# Reshaping a nanobody against a SpoIIAA-like protein

The target, a SpoIIAA-like protein from Geothermobacter hydrogeniphilus: MDLWFDEKNNIAYIVLTGTLNKDIVLEALESTINCDKYKNGMCRLWDLRNADFSELKSEDIMSIATKSCKLSSTVSEVNVAIVVKDDLDYGLSRMFQSYTNRTSQNMVFRTIEEAEQWLMEVG

The starting nanobody: QVQLQESGGGLVQAGGSLRLSCAASERISNTYAVGWFRQGPGKEREFAAAIMFLYDRTYYADSVKGRFTISRDNDKNTVYLQMNSLKPDDTAVYYCAADSLRYGTTSSIRSLSGYWGQGTQVTVSS

Co-folded model of the target and the binder:
């Protein structure tokens, strides 16, 4: 996991690679929001283009959505962009988006540039 | 251990151009930034330009913006600083530095503390 904080544009970048599971995703969120360089109100961009979703099941997506809402309740609600490469990963990310958009704005993108443009327009 | 070697410095007349190169001894991770810092006669070392390898984001000091361009060639493990419209005030030793931005910020780019080269002299005559 790699974290980077763009203070100028108010975006935290979270880069995951390799095989994902529920614990990896939740630990990454917790590490991000508890980092001393994460300023309350930073939007989050998840770069998952080099992540492998093959071990994630629908039950895991639901669990991630529920637990991420609890973890993120300790900070301000922000817009979240999710960037993926594959059609399957896109579909799973849209499922996550469906579970979470009742309480926050989560959007799924194919490119970093589209995600950044969206965050800057709505943020 | 990464070693950085600067090259391309020299003497140039005002208004001229130089291209500096910073060659790394091995491939640098995408979580790194590479920057150019310079120290003029009787001055403190200052930030000039940097490139963050994640998404190729570039950053410039106000004093060089529009005149200098930083770029990289990933296949050659090399970062370049194209310096145009050079002024006598650009006279300095130019240092290449690389540092991880893992858990870093945009402010961290101006104060890299990882690997440093030995420096290359740029002298701009009037």
């Amino acid at each position: 996991m790699d974290l980077w904080f763009d203070e100028k544009n108010n975006i935290a970048y979270i880069v995951l690679t390799g095989t994902l599971n529920k614990d990896i995703v939740l630990e990454a969120l917790e590490s991000t929001i508890n980092c001393d360089k994460y300023k309350n109100g930073m939007c989050r961009l998840w770069d998952l283009r080099n992540a492998d979703f093959s071990e994630l099941k629908s039950e895991d997506i639901m669990s991630i959505a529920t637990k991420s809402c609890k973890l993120s309740s300790t900070v301000s609600e922000v817009n979240v962009a999710i960037v993926v490469k594959d059609d399957l990963d896109y579909g799973l990310s849209r499922m996550f988006q469906s579970y979470t958009n009742r309480t926050s704005q989560n959007m799924v993108f194919r490119t970093i540039e589209e995600a950044e443009q969206w965050l800057m327009e709505v943020g | 251990q990464v070693q950085l070697q600067e090259s391309g410095g020299g003497l140039v007349q005002a208004g001229g151009s130089l291209r500096l190169s910073c060659a790394a001894s091995e491939r640098i991770s995408n979580t790194y930034a590479v920057g150019w810092f310079r120290q003029g006669p009787g001055k403190e070392r200052e930030f000039a330009a940097a490139i963050m390898f994640l998404y190729d984001r570039t950053y410039y000091a106000d004093s060089v913006k529009g005149r200098f361009t930083i770029s990289r060639d990933n296949d050659k493990n090399t970062v370049y600083l194209q310096m145009n419209s050079l002024k006598p005030d650009d006279t300095a030793v130019y240092y290449c530095a690389a540092d991880s931005l893992r858990y870093g910020t945009t402010s961290s780019i101006r104060s890299l503390s990882g690997y440093w080269g030995q420096g290359t002299q740029v002298t701009v005559s009037s």

Residues are numbered sequentially along each chain, not by an antibody scheme. All structures and binding effects here were computed, not measured.

The site centered on the target's N-terminal stretch, Met1 to Glu7. The binder's CDR3 ran alongside it, forming backbone hydrogen bonds with Leu3 and Phe5. CDR2 reached the target's strand residues Trp4, Tyr13 and Asp47 and its helical residues Ile112 and Glu116. Each variant was built on the best design so far, called the template.

## Variant 1

Giving the binder T31S, Y55W, R102L and Y103S was predicted to lower affinity sharply. No reliable pose emerged. In the template, Tyr55 had hydrogen-bonded to target Asp47, Arg102 had formed a salt bridge with Asp2, and Tyr103 had rested against Met1 and Leu3. Several contacts were at stake, so no single change could be blamed.

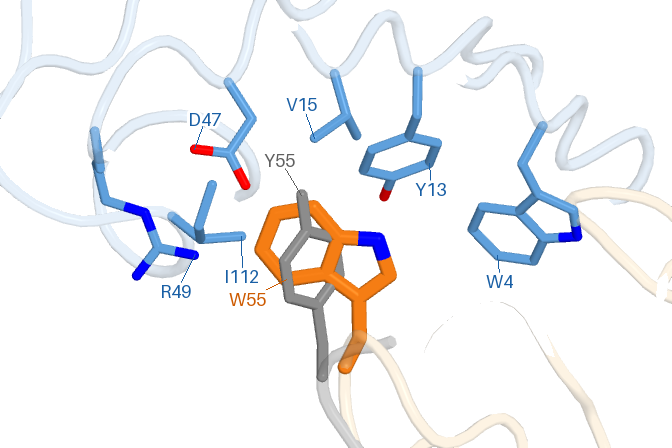
Y55W, overlaid on the template's pose near target Tyr13, Asp47 and Ile112, with the old side chain gray, the new one orange and target residues blue. The close-ups each come from a single predicted structure, whose polar contacts are dashed; only those that persist from model to model count as bonds in the text.

## Variant 2

The variant with Y55W, Y59F, Y103H and T105N showed a large loss in computed affinity. Its placement was uncertain. Like variant 1, it removed the hydroxyl of binder Tyr55, whose bond to target Asp47 tryptophan may have been unable to reproduce.

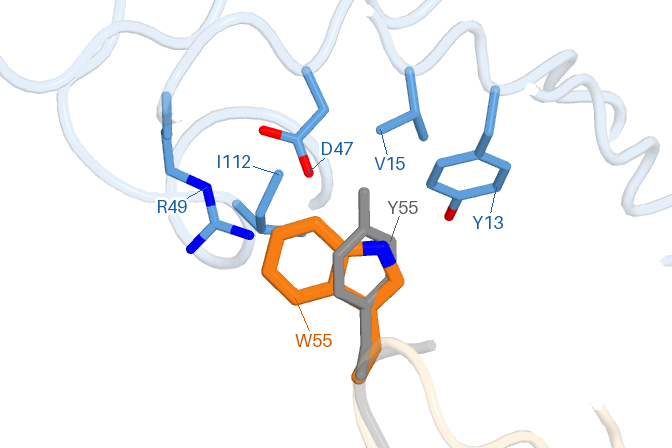
Y55W, overlaid on the template's pose near target Tyr13, Asp47 and Arg49.

## Variant 3

The predicted effect of R57T on binding was detrimental. Arg57 in CDR2 had formed a salt bridge with target Glu116. Threonine is short and uncharged, and losing that bridge probably explained why the model could not settle on a pose.

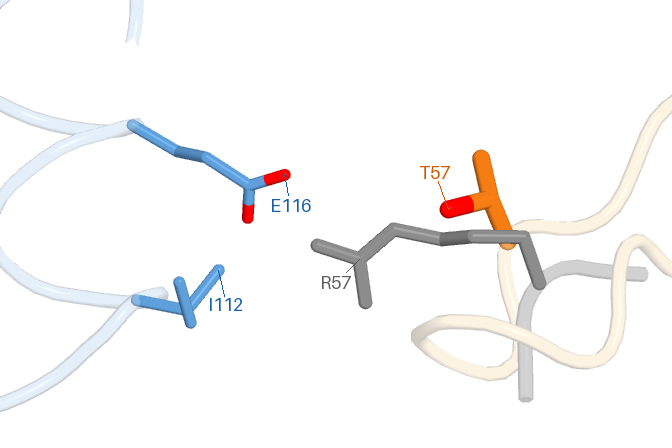
R57T beside target Ile112 and Glu116.

## Variant 4

Y103W weakened predicted binding. The binder's Tyr103 had lain against target Met1 and Leu3 while its backbone paired with Leu3. Tryptophan gave no dependable pose, perhaps because its double ring was too bulky there.

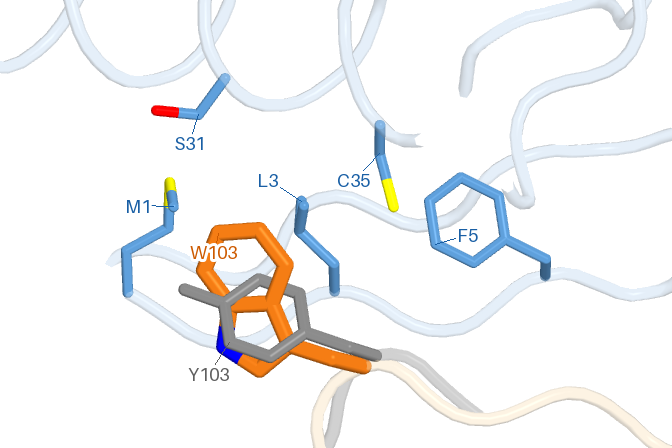
Y103W among target Met1, Leu3, Phe5 and Cys35.

## Variant 5

With T105N, the binder's expected affinity rose. Thr105 in CDR3 had leaned on target Glu7 and Lys37. Asparagine kept both contacts, reached Phe5 and hydrogen-bonded to Glu7, plausibly because its amide extends farther than threonine's hydroxyl. Binder Leu54 also gained contact with target Val15. This variant became the template.

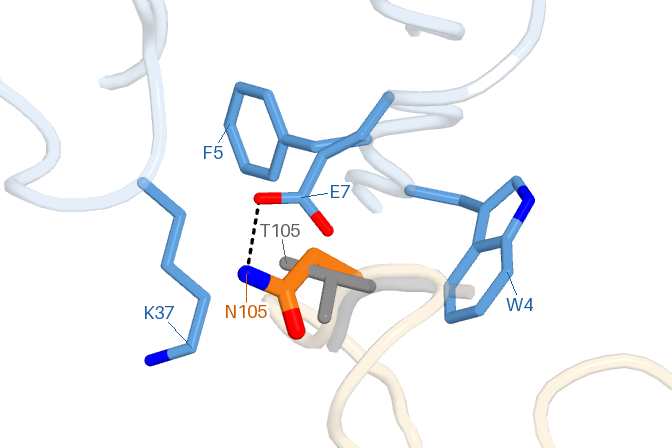
T105N beside target Phe5, Glu7 and Lys37.

## Variant 6

Combining T31S, L54H and R102N brought a large gain in predicted affinity. His54 in CDR2 retained leucine's packing on target Trp4 and Val15 and added a hydrogen bond to Asp2, suiting a spot both greasy and polar. Asn102 gave up arginine's salt bridge to Asp2 and bond to Met1, bonding instead to the target's Leu3 backbone. Ser31 only grazed Asp2, while binder Tyr55 gained packing against Trp4 and Asp47. The credit could not be divided, and all three changes entered the template.

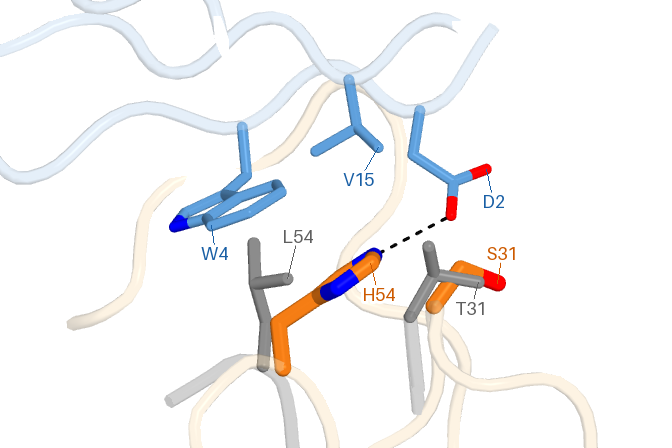
L54H and T31S near target Asp2, Trp4 and Val15.

## Variant 7

The modelled effect of Y103H, T106V and S108A was roughly neutral. His103 kept the backbone bond to target Leu3 and traded contact with Met1 for Cys35. Val106, similar in shape to threonine, still paired with target Phe5 and touched Asp6. Position 108 made no lasting contact either way. The template was kept.

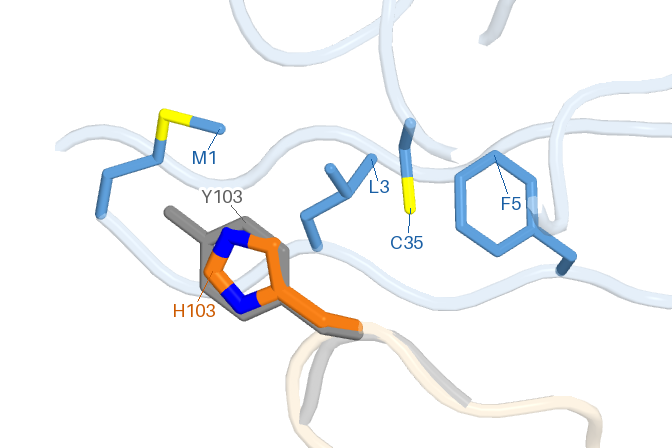
Y103H near target Met1, Leu3 and Cys35.

## Variant 8

G104A, N105S and T106G together greatly weakened computed binding. No convincing pose was found. Binder positions 104 and 106 had both made backbone bonds to target Phe5, with Asn105 against Glu7 between them. Glycine at 106 may have loosened this strand-like segment, though that change was not tested alone.

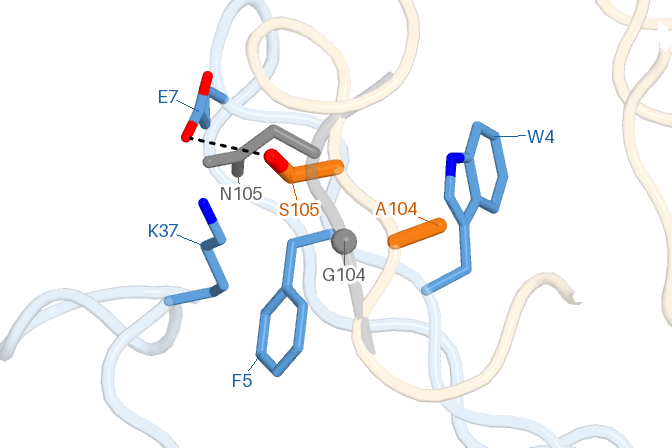
G104A and N105S beside target Phe5, Glu7 and Lys37.

## Variant 9

When the binder carried H54I, L101S and N105S, its predicted affinity fell steeply. Ile54 still packed against target Trp4 and Val15 but could not hydrogen-bond to Asp2. Ser101 lost leucine's light touch on Leu3 and Trp4, Ser105 contacted Phe5 and Glu7, and Asn102 lost its bond to Leu3. New packing elsewhere in CDR3 apparently could not offset the missing hydrogen bonds.

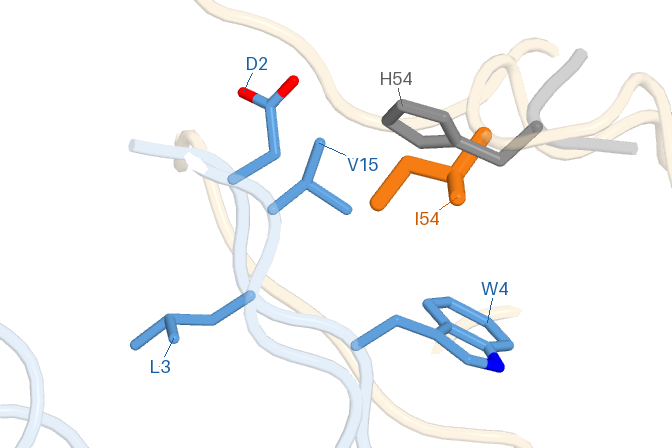
H54I beside target Asp2, Trp4 and Val15.

## Variant 10

Variant Y103M showed a large loss in modelled affinity. The binder shifted, and the backbone at 103 bonded to target Met1 instead of Leu3. New contacts appeared, including a salt bridge from Arg57 to target Glu113, but the bonds from Asn102 to Leu3 and Gly104 to Phe5 disappeared. A ring of moderate size at 103 seemed to help hold CDR3 in register.

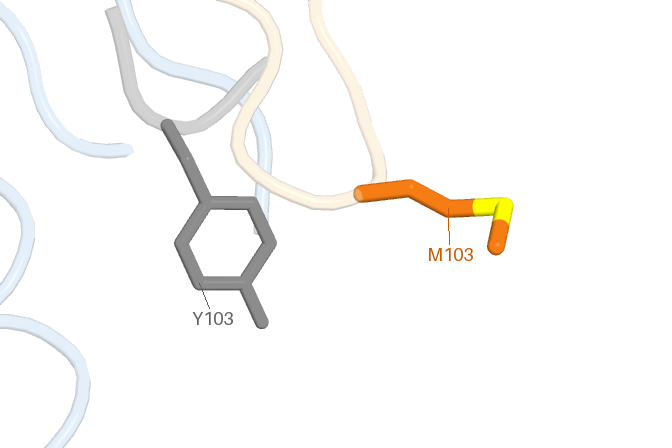
Y103M, with the old binder laid onto the new pose.

## Variant 11

The predicted effect of H54W, L101Y and G104W was strongly detrimental. The model could not place this binder reliably. All three side chains grew, so crowding was plausible, for example where His54 had fitted against target Asp2, Trp4 and Val15.

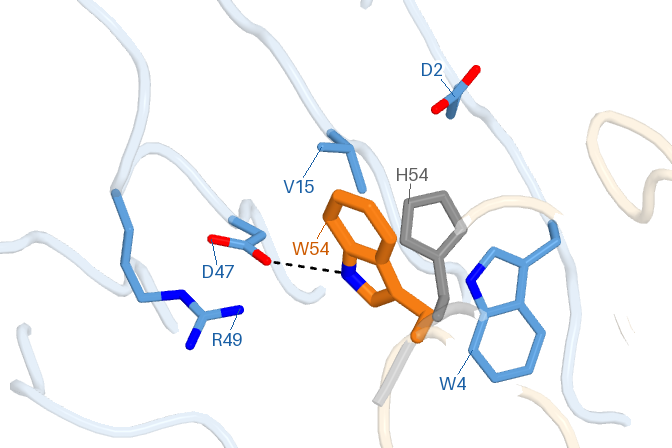
H54W near target Asp2, Trp4, Val15 and Asp47.

## Variant 12

R57K, L101F, Y103T and N105F made expected binding much weaker. With no trustworthy pose, the cause stayed unclear. The changes shortened the partner of target Glu116, removed the ring beside Leu3 and put a nonpolar group next to charged Glu7.

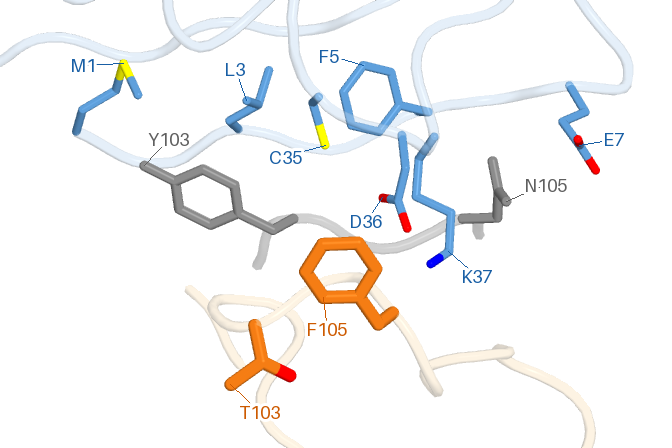
Y103T and N105F, overlaid on the template's pose near target Leu3, Glu7 and Lys37.

## Variant 13

With H54R, Y103N and G104S, computed affinity dropped a long way. No pose was well supported. Arginine might have complemented target Asp2, but the binder lost its rings at both 54 and 103, which had packed against Trp4 and Leu3 respectively.

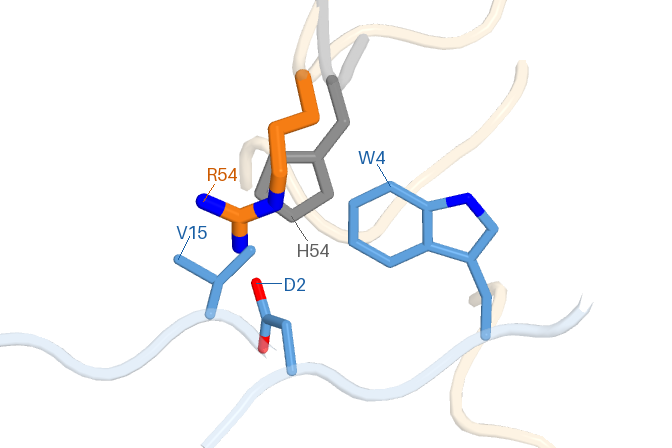
H54R, overlaid on the template's pose near target Asp2, Trp4 and Val15.

## Variant 14

The variant with Y103H, G104R, T106V and L112P gained predicted affinity. His103 and Val106 behaved as in variant 7. Arg104 preserved glycine's backbone bond to target Phe5, showing that a long side chain could fit, and binder position 112 made no stable contact before or after. Comparison with variant 7 hinted at G104R or L112P, but the contacts did not explain the gain. All four changes joined the template.

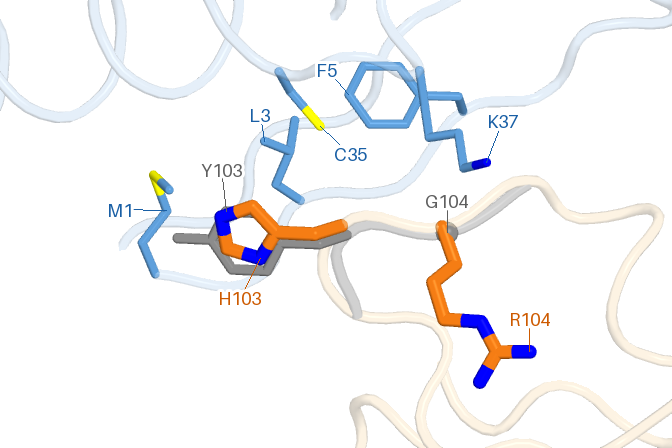
Y103H and G104R near target Leu3, Phe5, Cys35 and Lys37.

## Variant 15

The modelled effect of H54I, N102R, R104G and N105T was very unfavorable. The pose became uncertain, although three changes merely restored starting residues. The binder had given up the side chains that hydrogen-bonded to target Asp2, Leu3 and Glu7, a likely combined cost.

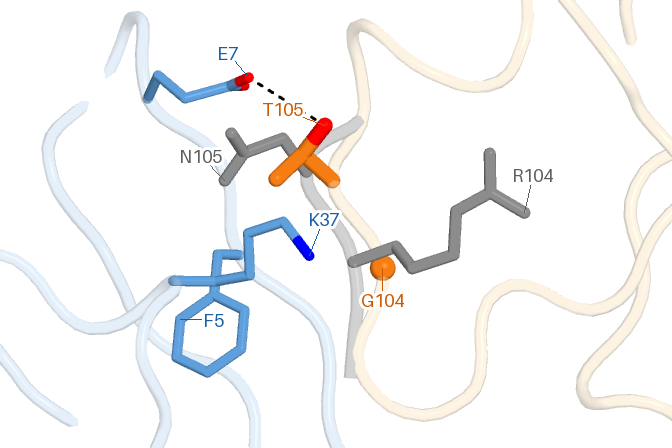
N105T and R104G beside target Phe5, Glu7 and Lys37.

## Variant 16

S31Q, Y55R, L101Q and S107Y weakened predicted binding considerably. No clear pose remained. Binder Tyr55 had nestled among target Trp4, Tyr13 and Ile112 while bonding to Asp47, and Ser107 had bonded to Glu7. Losing the former's ring or enlarging the latter could each have contributed.

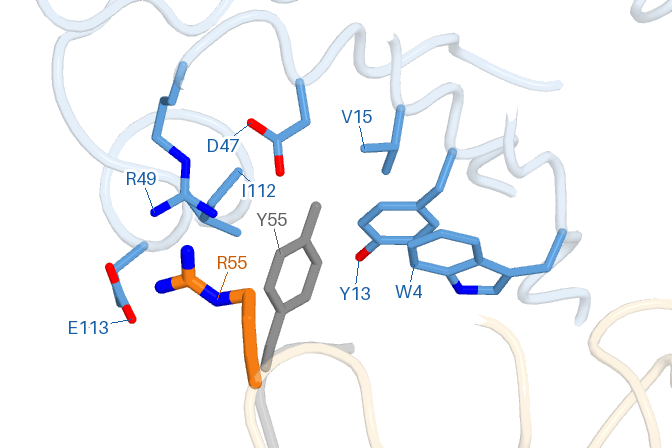
Y55R, overlaid on the template's pose near target Trp4, Tyr13, Asp47 and Ile112.

## Variant 17

When the binder carried R57K, its predicted affinity fell sharply. Lysine kept the positive charge yet gave no reliable pose. Together with R57T, this suggested that the bridge to target Glu116 depended on arginine's reach or its forked guanidinium group.

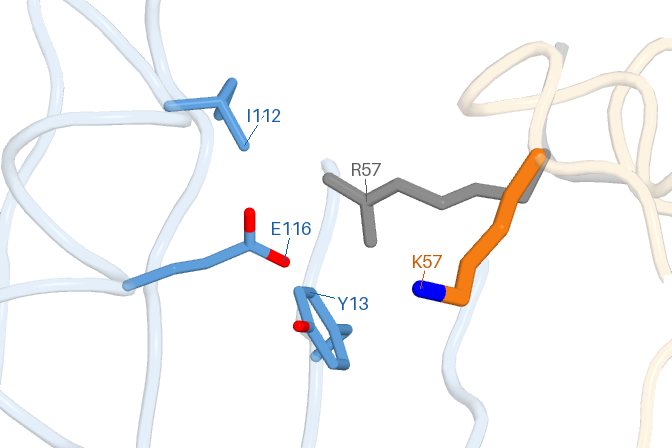
R57K, overlaid on the template's pose near target Ile112 and Glu116.

## What the target wants from a binder

Variant 14 was the best design, with a confidently modelled interface and predicted binding far better than at the start. It carried T31S, L54H, R102N, Y103H, G104R, T105N, T106V and L112P.

Its sequence: QVQLQESGGGLVQAGGSLRLSCAASERISNSYAVGWFRQGPGKEREFAAAIMFHYDRTYYADSVKGRFTISRDNDKNTVYLQMNSLKPDDTAVYYCAADSLNHRNVSSIRSPSGYWGQGTQVTVSS

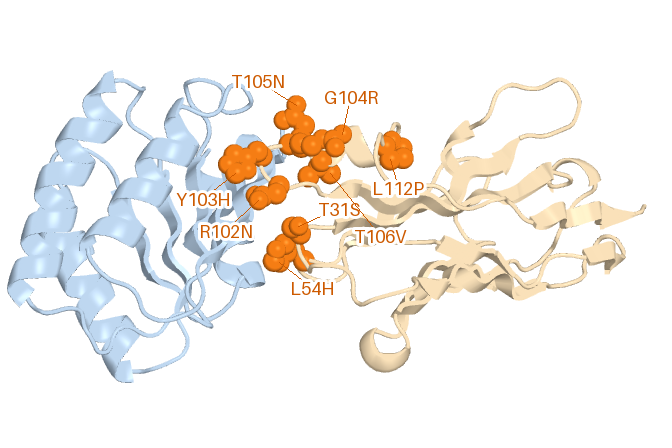
The final complex, with the target pale blue, the binder pale orange and side chains that differ from the start as orange spheres.

The predictions favored a CDR3 whose backbone paired with target Leu3 through position 103 and with Phe5 through 104 and 106. Tyrosine or histidine suited 103, glycine or arginine 104, and threonine or valine 106. Small polar side chains supplied further hydrogen bonds: Asn102 to the target's Leu3 backbone, and Asn105 and Ser107 to Glu7.

In CDR2, they favored residues that both packed and hydrogen-bonded: His54 at target Asp2, Trp4 and Val15, and Tyr55 at Tyr13, Asp47 and Ile112. Met52 stayed against Trp4 but was never varied, and Glu116 called for arginine at 57.

The clearest things to avoid, each computed to weaken binding on its own, were threonine or lysine at 57 and tryptophan or methionine at 103. Replacing His54 or Tyr55 also fared poorly, though only ever alongside other changes.